Nanobody design against a Lautropia universal stress family protein

The target was a universal stress family protein from Lautropia, possibly a single domain of it.

Target sequence: MARILIPIDGSETALRAVQWVIEQIRAGVNHQVSLLNVQPEILSGHARAYFTKTDLDAFMAEQAQEQLAPAQKLLTEANIPYESSFERGHAPMVIADHAKKAGFDQIVMGTRGLNRVSGLLLGSVATGVLHLVDIPVTLIK

Starting nanobody, numbered sequentially along the chain like the target: QVQLQESGGGLVQAGGSLRLSCAVSGITVSDAYMYWYRQAPGKQRELVAIITDSGRTRYADSAKGRFTISRDNTKNTVYLQMDNLKPEDTAVYYCNAVIENVEYWGQGTQVTVSS

Folding the sequences together gives this model.
């Protein structure tokens, strides 16, 4: 049984990655599915000191769950068990470290997230993940 | 090549209103987490408002009920509507964008509230 990591960022390409994995499972491929959302850190010094301590953390967790929910719904409706989590940080590094630490066999992800800076077919998160990992990465357009 | 350009600052009497604009190029505002910060002389930079890529908003306690962050995706611009301004709102206001954990800053716009 292969352990599959699917990064989810709220984009349509991320949801197509989930659909592709569902199709593999329906075709008889034995996959264990884990979803990961990455939320940004606030990088400006002591910025968190000016919000109430529960508001910012709760806000980021709510944002993460909002981005995960459509993927979770697809898997639940397909009767496919899954794990899901979120972490804060630099998305390519978080995804790569998570995959390595937990011993995932494959990453399946969208070719483009929400980043449209360059107009390239491959976004900066996918590019960064490919640079950082030694396991198979399947890119879904 | 990402650029953030703030505008709309100026001098205003207490109780007045201003709308700050942050014109963004090189990225799409709806793909980023967008922030407004401010820094008064001699003080640390303070986070004022957040709008996420999905459009969810959050405000610092000092801004709640008086300030509204919004965006116009067709103009690729983020706004901070500031109502019922007080002298303690006097600061340089900065637009900040975070996309895939890369951070971009504007140069700031001065807001001065006279009593």
């Amino acid at each position: 049984m292969a352990r599959i990591l699917i990064p989810i960022d709220g984009s349509e390409t991320a949801l197509r990655a989930v659909q592709w994995v569902i199709e593999q499972i329906r075709a008889g491929v034995n996959h264990q599915v884990s979803l990961l959302n990455v939320q940004p850190e606030i990088l400006s010094g002591h910025a968190r000191a000016y919000f109430t301590k529960t508001d910012l953390d709760a806000f980021m967790a709510e944002q993460a769950q909002e981005q995960l929910a459509p993927a979770q719904k697809l898997l639940t409706e397909a009767n496919i068990p899954y794990e899901s989590s979120f972490e804060r940080g630099h998305a390519p590094m978080v995804i790569a470290d998570h995959a390595k630490k937990a011993g995932f066999d494959q990453i399946v992800m969208g070719t483009r997230g929400l980043n449209r800076v360059s107009g390239l077919l491959l976004g900066s998160v996918a590019t960064g993940v490919l640079h950082l990992v030694d396991i198979p990465v399947t890119l879904i357009k | 090549q990402v650029q953030l350009q703030e505008s709309g600052g100026g001098l205003v009497q207490a109780g007045g209103s201003l709308r700050l604009s942050c014109a963004v190029s090189g990225i799409t505002v709806s793909d980023a987490y967008m922030y407004w910060y401010r820094q008064a002389p001699g003080k640390q930079r303070e986070l004022v408002a957040i709008i996420t890529d999905s459009g969810r908003t959050r405000y610092a306690d000092s801004a709640k009920g008086r300030f509204t962050i919004s965006r116009d995706n067709t103009k690729n611009t983020v706004y901070l509507q500031m109502d019922n301004l007080k002298p303690e709102d006097t600061a340089v206001y900065y637009c900040n964008a975070v996309i895939e954990n890369v951070e971009y800053w504007g140069q700031g716009t001065q807001v001065t509230v006279s009593s």

All structures and binding outcomes here are computed predictions, and none has been tested by experiment.

The first variant changed the nanobody from R to S at position 58 in CDR2 and from E to Y at position 103 in CDR3. Predicted binding was improved. R58 had lain against the target's F51 and F59 and formed salt bridges with D55 and E62, whereas serine kept only the F59 contact. Y103 still met the target's L43 and added a hydrogen bond to the E41 backbone. That bond may have helped, though the two changes could not be judged separately. This became the working design.

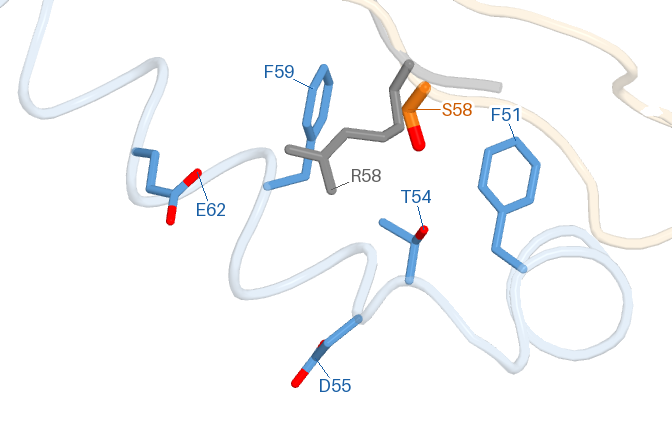
R to S at position 58 near target F51, D55, F59 and E62, with the old side chain gray, the new one orange and target residues blue. Here and below, any dashes link polar atoms that lie close in one sampled model; a bond that most other predictions lack is treated as absent in the text.

Next came I to S at position 50 and Y to W at position 59, both in CDR2. Computed binding went down sharply, and the model could not place the nanobody reliably. I50 had rested against the target's F51 and F59, while the binder's Y59 only grazed F51. A small polar serine would probably cover those aromatic rings poorly, although the tryptophan may also have contributed.

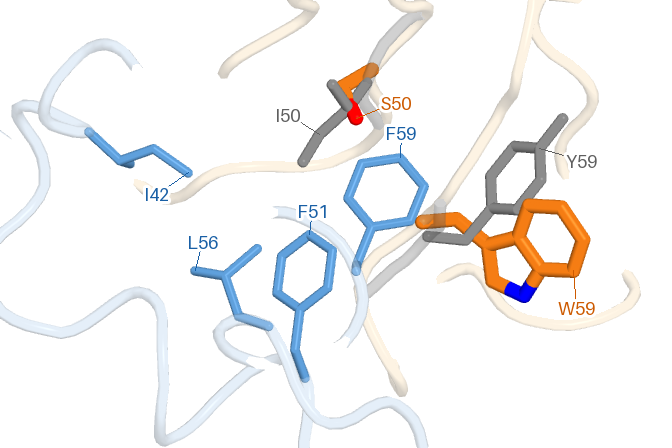
I to S at position 50 and Y to W at position 59, overlaid on the working design's pose near target I42, F51, L56 and F59.

Changing R to H at position 56 in CDR2 and N to Y at position 101 in CDR3 gave a large predicted loss. No dependable binding pose emerged. R56 had lain along the target's F59 and paired with E62, and N101 had hydrogen-bonded to H90. Histidine is shorter than arginine and mostly uncharged, so it would be unlikely to preserve the salt bridge.

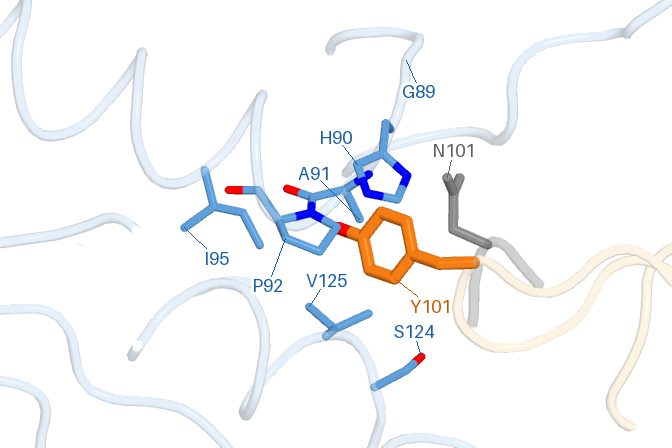
N to Y at position 101, overlaid on the working design's pose near target H90, A91 and V125.

A variant with T to M at position 57 in CDR2 and I to L at position 99 in CDR3 underperformed badly in silico. Its placement was uncertain. The binder's T57 had only brushed the target's F59, and I99 had no consistent partner on the target, so the contacts did not explain the result.

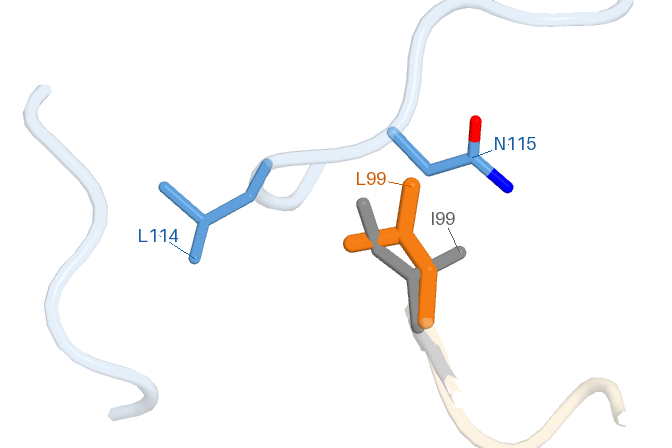
I to L at position 99, overlaid on the working design's pose near target L114 and N115.

R to H at position 56 was then paired with Y to I at position 103. Predicted binding was greatly reduced, with no trustworthy pose. Besides the likely loss of the salt bridge to the target's E62, this variant gave up the tyrosine's hydrogen bond to the E41 backbone, which an isoleucine side chain cannot make.

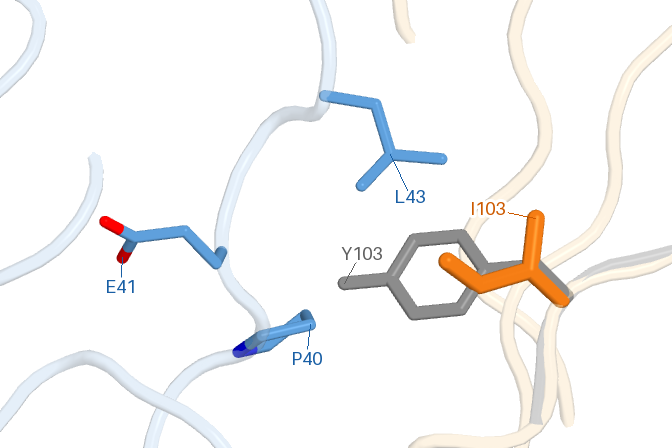
Y to I at position 103, overlaid on the working design's pose near target P40, E41 and L43.

Another variant combined I to V at position 50, R to H at position 56 and I to V at position 99. Computed binding fell steeply, and the complex could not be modelled with confidence. Valine would offer less surface to the target's F51 and F59. However, H56 was common to three large losses, making it the likelier cause, though it was never tested alone.

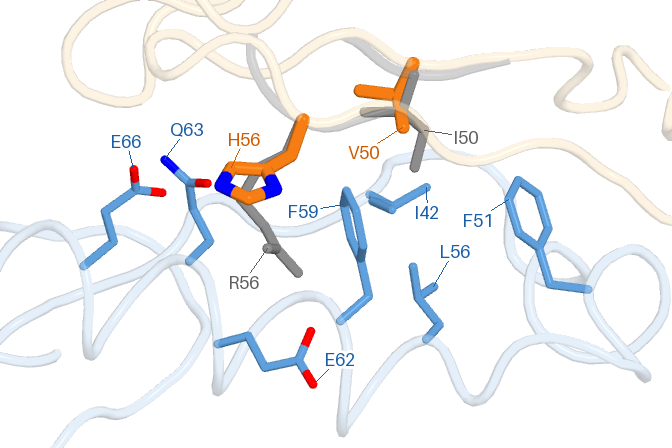
R to H at position 56 and I to V at position 50, overlaid on the working design's pose near target F51, F59, E62 and E66.

The next changes were D to T at position 53 and S to Q at position 54 in CDR2, with N to F at position 101. Together they gave a predicted gain. T53 kept the hydrogen bond to the target's Q63 and added one to Q67. Q54 also bonded to Q63, and leaned against E66 where serine had made a hydrogen bond. The binder's R56 regained a salt bridge to E66 that the first variant had lost.

The biggest difference was at position 101, where asparagine's bond to the target's H90 gave way to a phenyl ring nestled among V38, Q39, P40, H90, A91 and V125. Filling this largely nonpolar pocket plausibly drove the gain, and the earlier tyrosine was no fair test of a ring here because it came with H56. All three changes entered the working design.

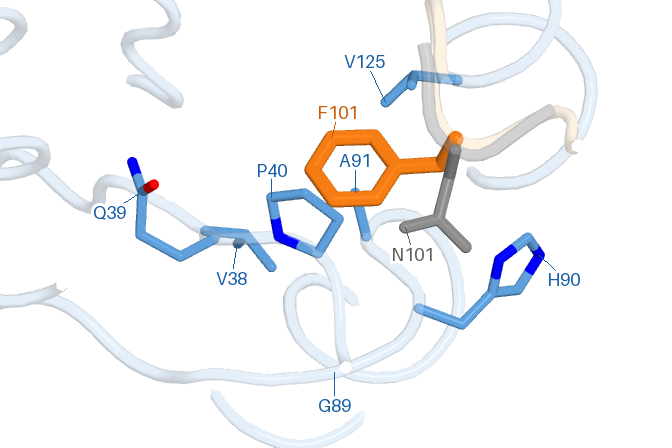
N to F at position 101 among target V38, Q39, P40, H90, A91 and V125.

R to S at position 56, S to R at position 58 and F to R at position 101 followed. The combination was expected to hurt severely, and it yielded no reliable pose. It removed the arginine that paired with the target's E62 and E66 and put a charge where the phenyl ring had sat. Either could have been costly, and restoring R58 did not compensate.

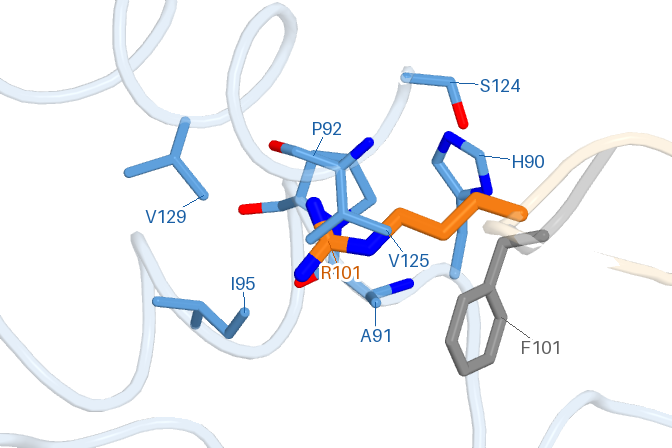
F to R at position 101, overlaid on the working design's pose near target H90, A91 and V125.

With R to I at position 56 and Y to S at position 59, predicted binding was much reduced. The nanobody's placement was again unresolved. Isoleucine could not form salt bridges with the target's E62 and E66. The binder's Y59 had little target contact, but it may have supported the nanobody's own structure.

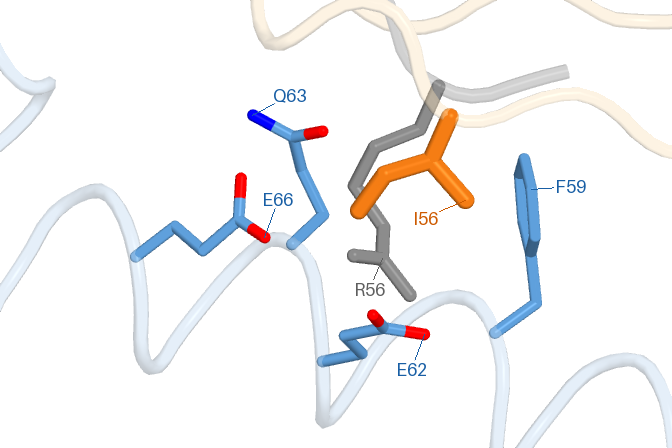
R to I at position 56 near target F59, E62, Q63 and E66.

Changing R to L at position 56 and V to A at position 102 in CDR3 produced a large predicted loss. Leucine lay against the target's F59, E62 and Q63, but both salt bridges disappeared. A102 lost valine's faint contact with the target's S124, and F101 no longer touched Q39. This suggested that nonpolar contact at position 56 could not replace the charge, though the change in CDR3 may have mattered too.

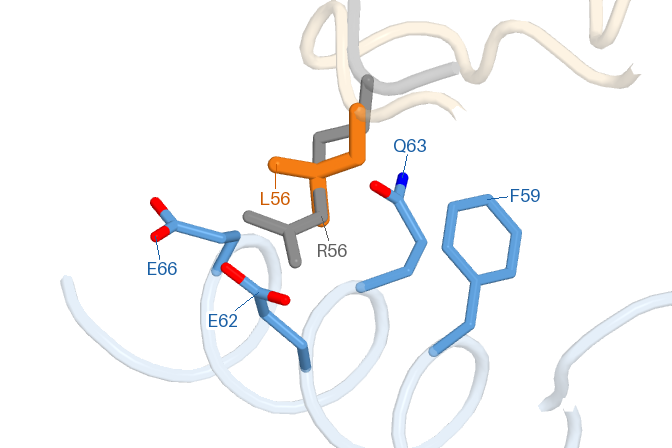
R to L at position 56 near target F59, E62, Q63 and E66.

A variant carrying Y to Q at position 33 in CDR1 and Y to F at position 103 fared far worse in silico. No convincing pose was found. Y33 had hydrogen-bonded to the target's Q39, Q63 and Q67 while resting against P40, a mix of reach and flat surface that glutamine would struggle to copy. F103 lacked the hydroxyl presumably used to bond to the target's E41 backbone.

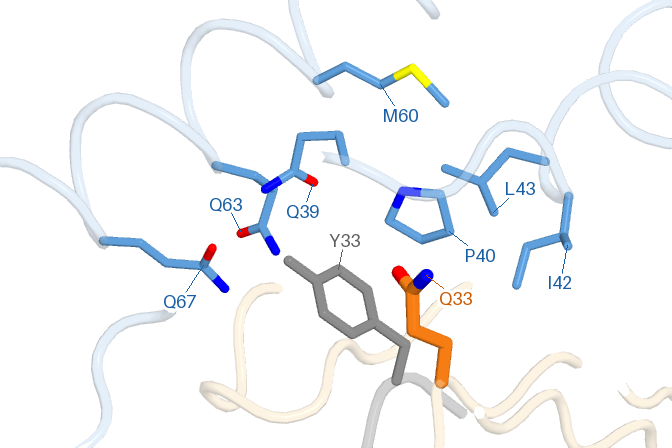
Y to Q at position 33 near target Q39, P40, Q63 and Q67.

Next were I to P at position 50, Y to W at position 59 and E to D at position 100 in CDR3. Computed binding went down. P50 still met the target's F51 and F59, and W59 touched F59, but the binder's T52 lost its hydrogen bond to Q63, and R56 lost contact with F59 and Q63. D100 kept a backbone hydrogen bond to the target's S124 and escaped the nearby like charge of D9, but lost the salt bridge to R112. Shorter reach at position 100 or a proline-distorted CDR2 could explain the loss.

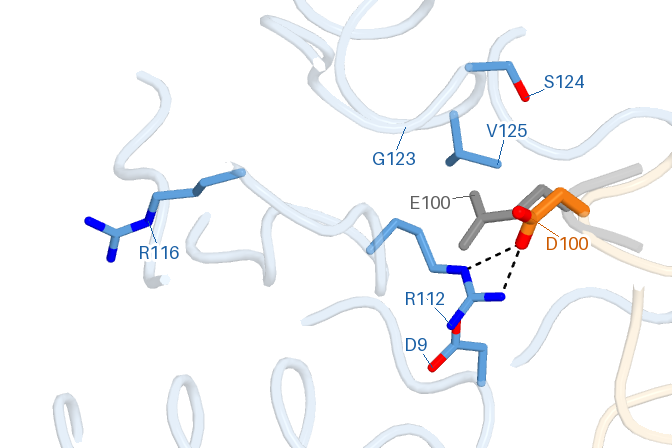
E to D at position 100 near target D9, R112, S124 and V125.

T to I at position 52 in CDR2, together with R to Q at position 56, was expected to hurt badly. The model settled on no credible pose. T52 had touched the target's F59 and hydrogen-bonded to Q63. Isoleucine lacks its hydroxyl and glutamine lacks arginine's charge, so both changes probably weakened the polar contacts along this helix.

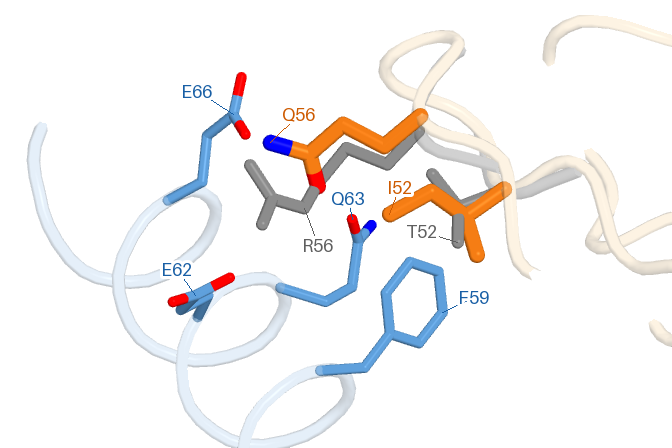
R to Q at position 56 and T to I at position 52, overlaid on the working design's pose near target F59, E62, Q63 and E66.

The variant with T to P at position 53 and S to M at position 58 outperformed the working design in silico. Proline gave up the hydrogen bonds to the target's Q63 and Q67, although the binder's Q54 picked up one to Q67. Where serine had reached only F59, methionine spread across the target's F51, D55, L56 and F59. Its flexible nonpolar chain probably suited this patch, and proline may have steadied the loop. Both changes were carried into the working design.

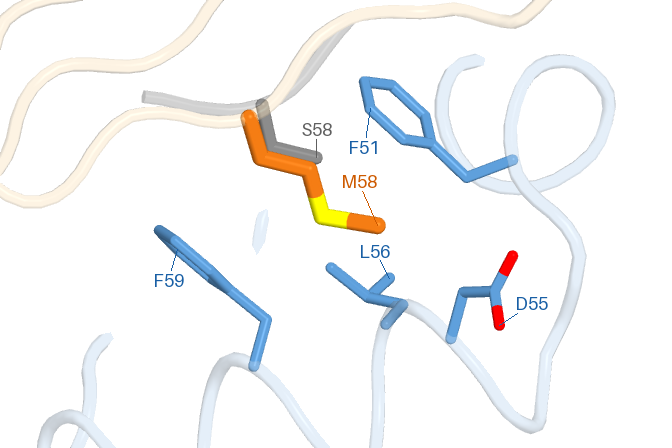
S to M at position 58 near target F51, D55, L56 and F59.

R to I at position 56 was tried again, now with I to Q at position 99. Predicted binding was reduced. Isoleucine touched the same target residues as arginine, F59, E62, Q63 and E66, but lost the salt bridge to E62. Neither residue at position 99 made steady contact, so the missing charge was the most direct explanation.

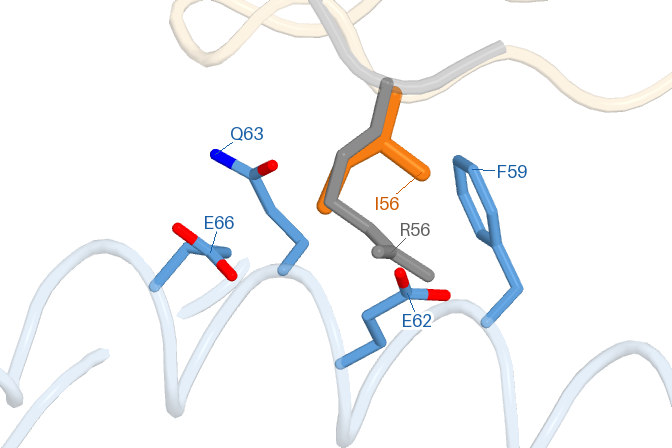
R to I at position 56 beside target F59, E62, Q63 and E66.

Changing P to D at position 53 and E to M at position 100 brought a large predicted loss. D53 hydrogen-bonded to the target's Q63, but the binder's Q54 lost its bonds to Q63 and Q67, and Y33 switched its bond from Q67 to Q63. E100 had touched the target's R112 and hydrogen-bonded to the backbone of S124 and V125, whereas methionine merely lay against N115 and S124. Losing this polar anchor probably contributed, alongside the rearrangement in CDR2.

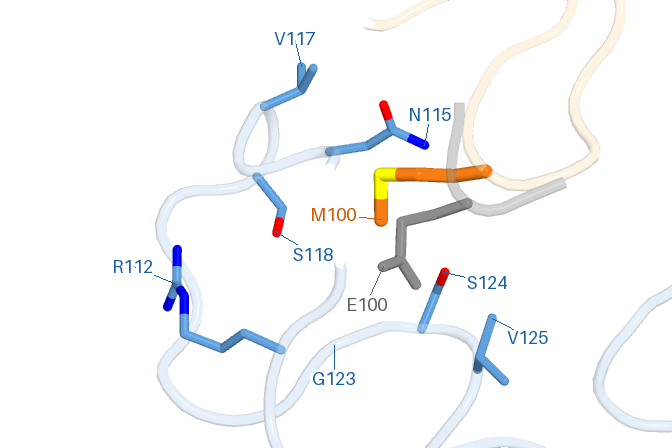
E to M at position 100 near target R112, N115, S124 and V125.

The best design overall was therefore the working design carrying P53, Q54, M58, F101 and Y103. Its modelled interface was confident, and its predicted binding was far better than that of the starting nanobody.

Final sequence: QVQLQESGGGLVQAGGSLRLSCAVSGITVSDAYMYWYRQAPGKQRELVAIITPQGRTMYADSAKGRFTISRDNTKNTVYLQMDNLKPEDTAVYYCNAVIEFVYYWGQGTQVTVSS

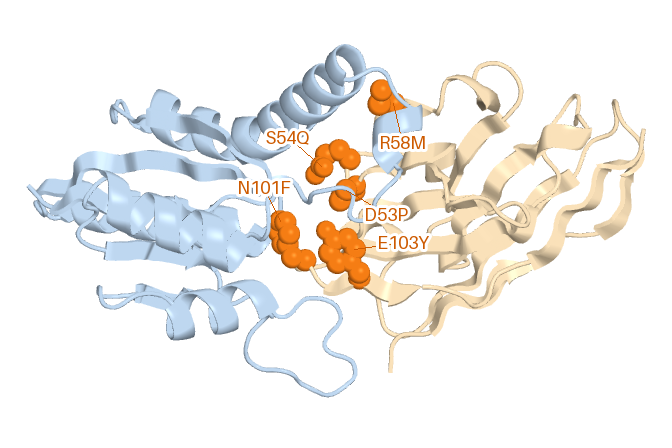
The whole final complex, with the target pale blue, the binder pale orange and side chains that differ from the start as orange spheres.

The predictions favored a binder with nonpolar side chains at two sites: I50 and M58 over the target's F51 and F59 patch, and F101 in the pocket around P40, H90 and V125. Around these, they favored R56 for its charge opposite the target's E62 and E66, with Y33, T52 and Q54 hydrogen-bonding among Q39, Q63 and Q67. In CDR3, E100 suited the target's R112 and the S124 and V125 backbone, and Y103 suited the E41 backbone. Position 53 did not need a hydrogen bond of its own.

The clearest thing to avoid was replacing R56, since every variant that did so lost predicted binding. Variants that shrank I50, put a charge at position 101, or replaced Y33, T52, E100 or Y103 also scored lower, as did those altering the binder's lightly engaged Y59 or I99. Because changes always came in groups, these preferences remain inferences about individual positions.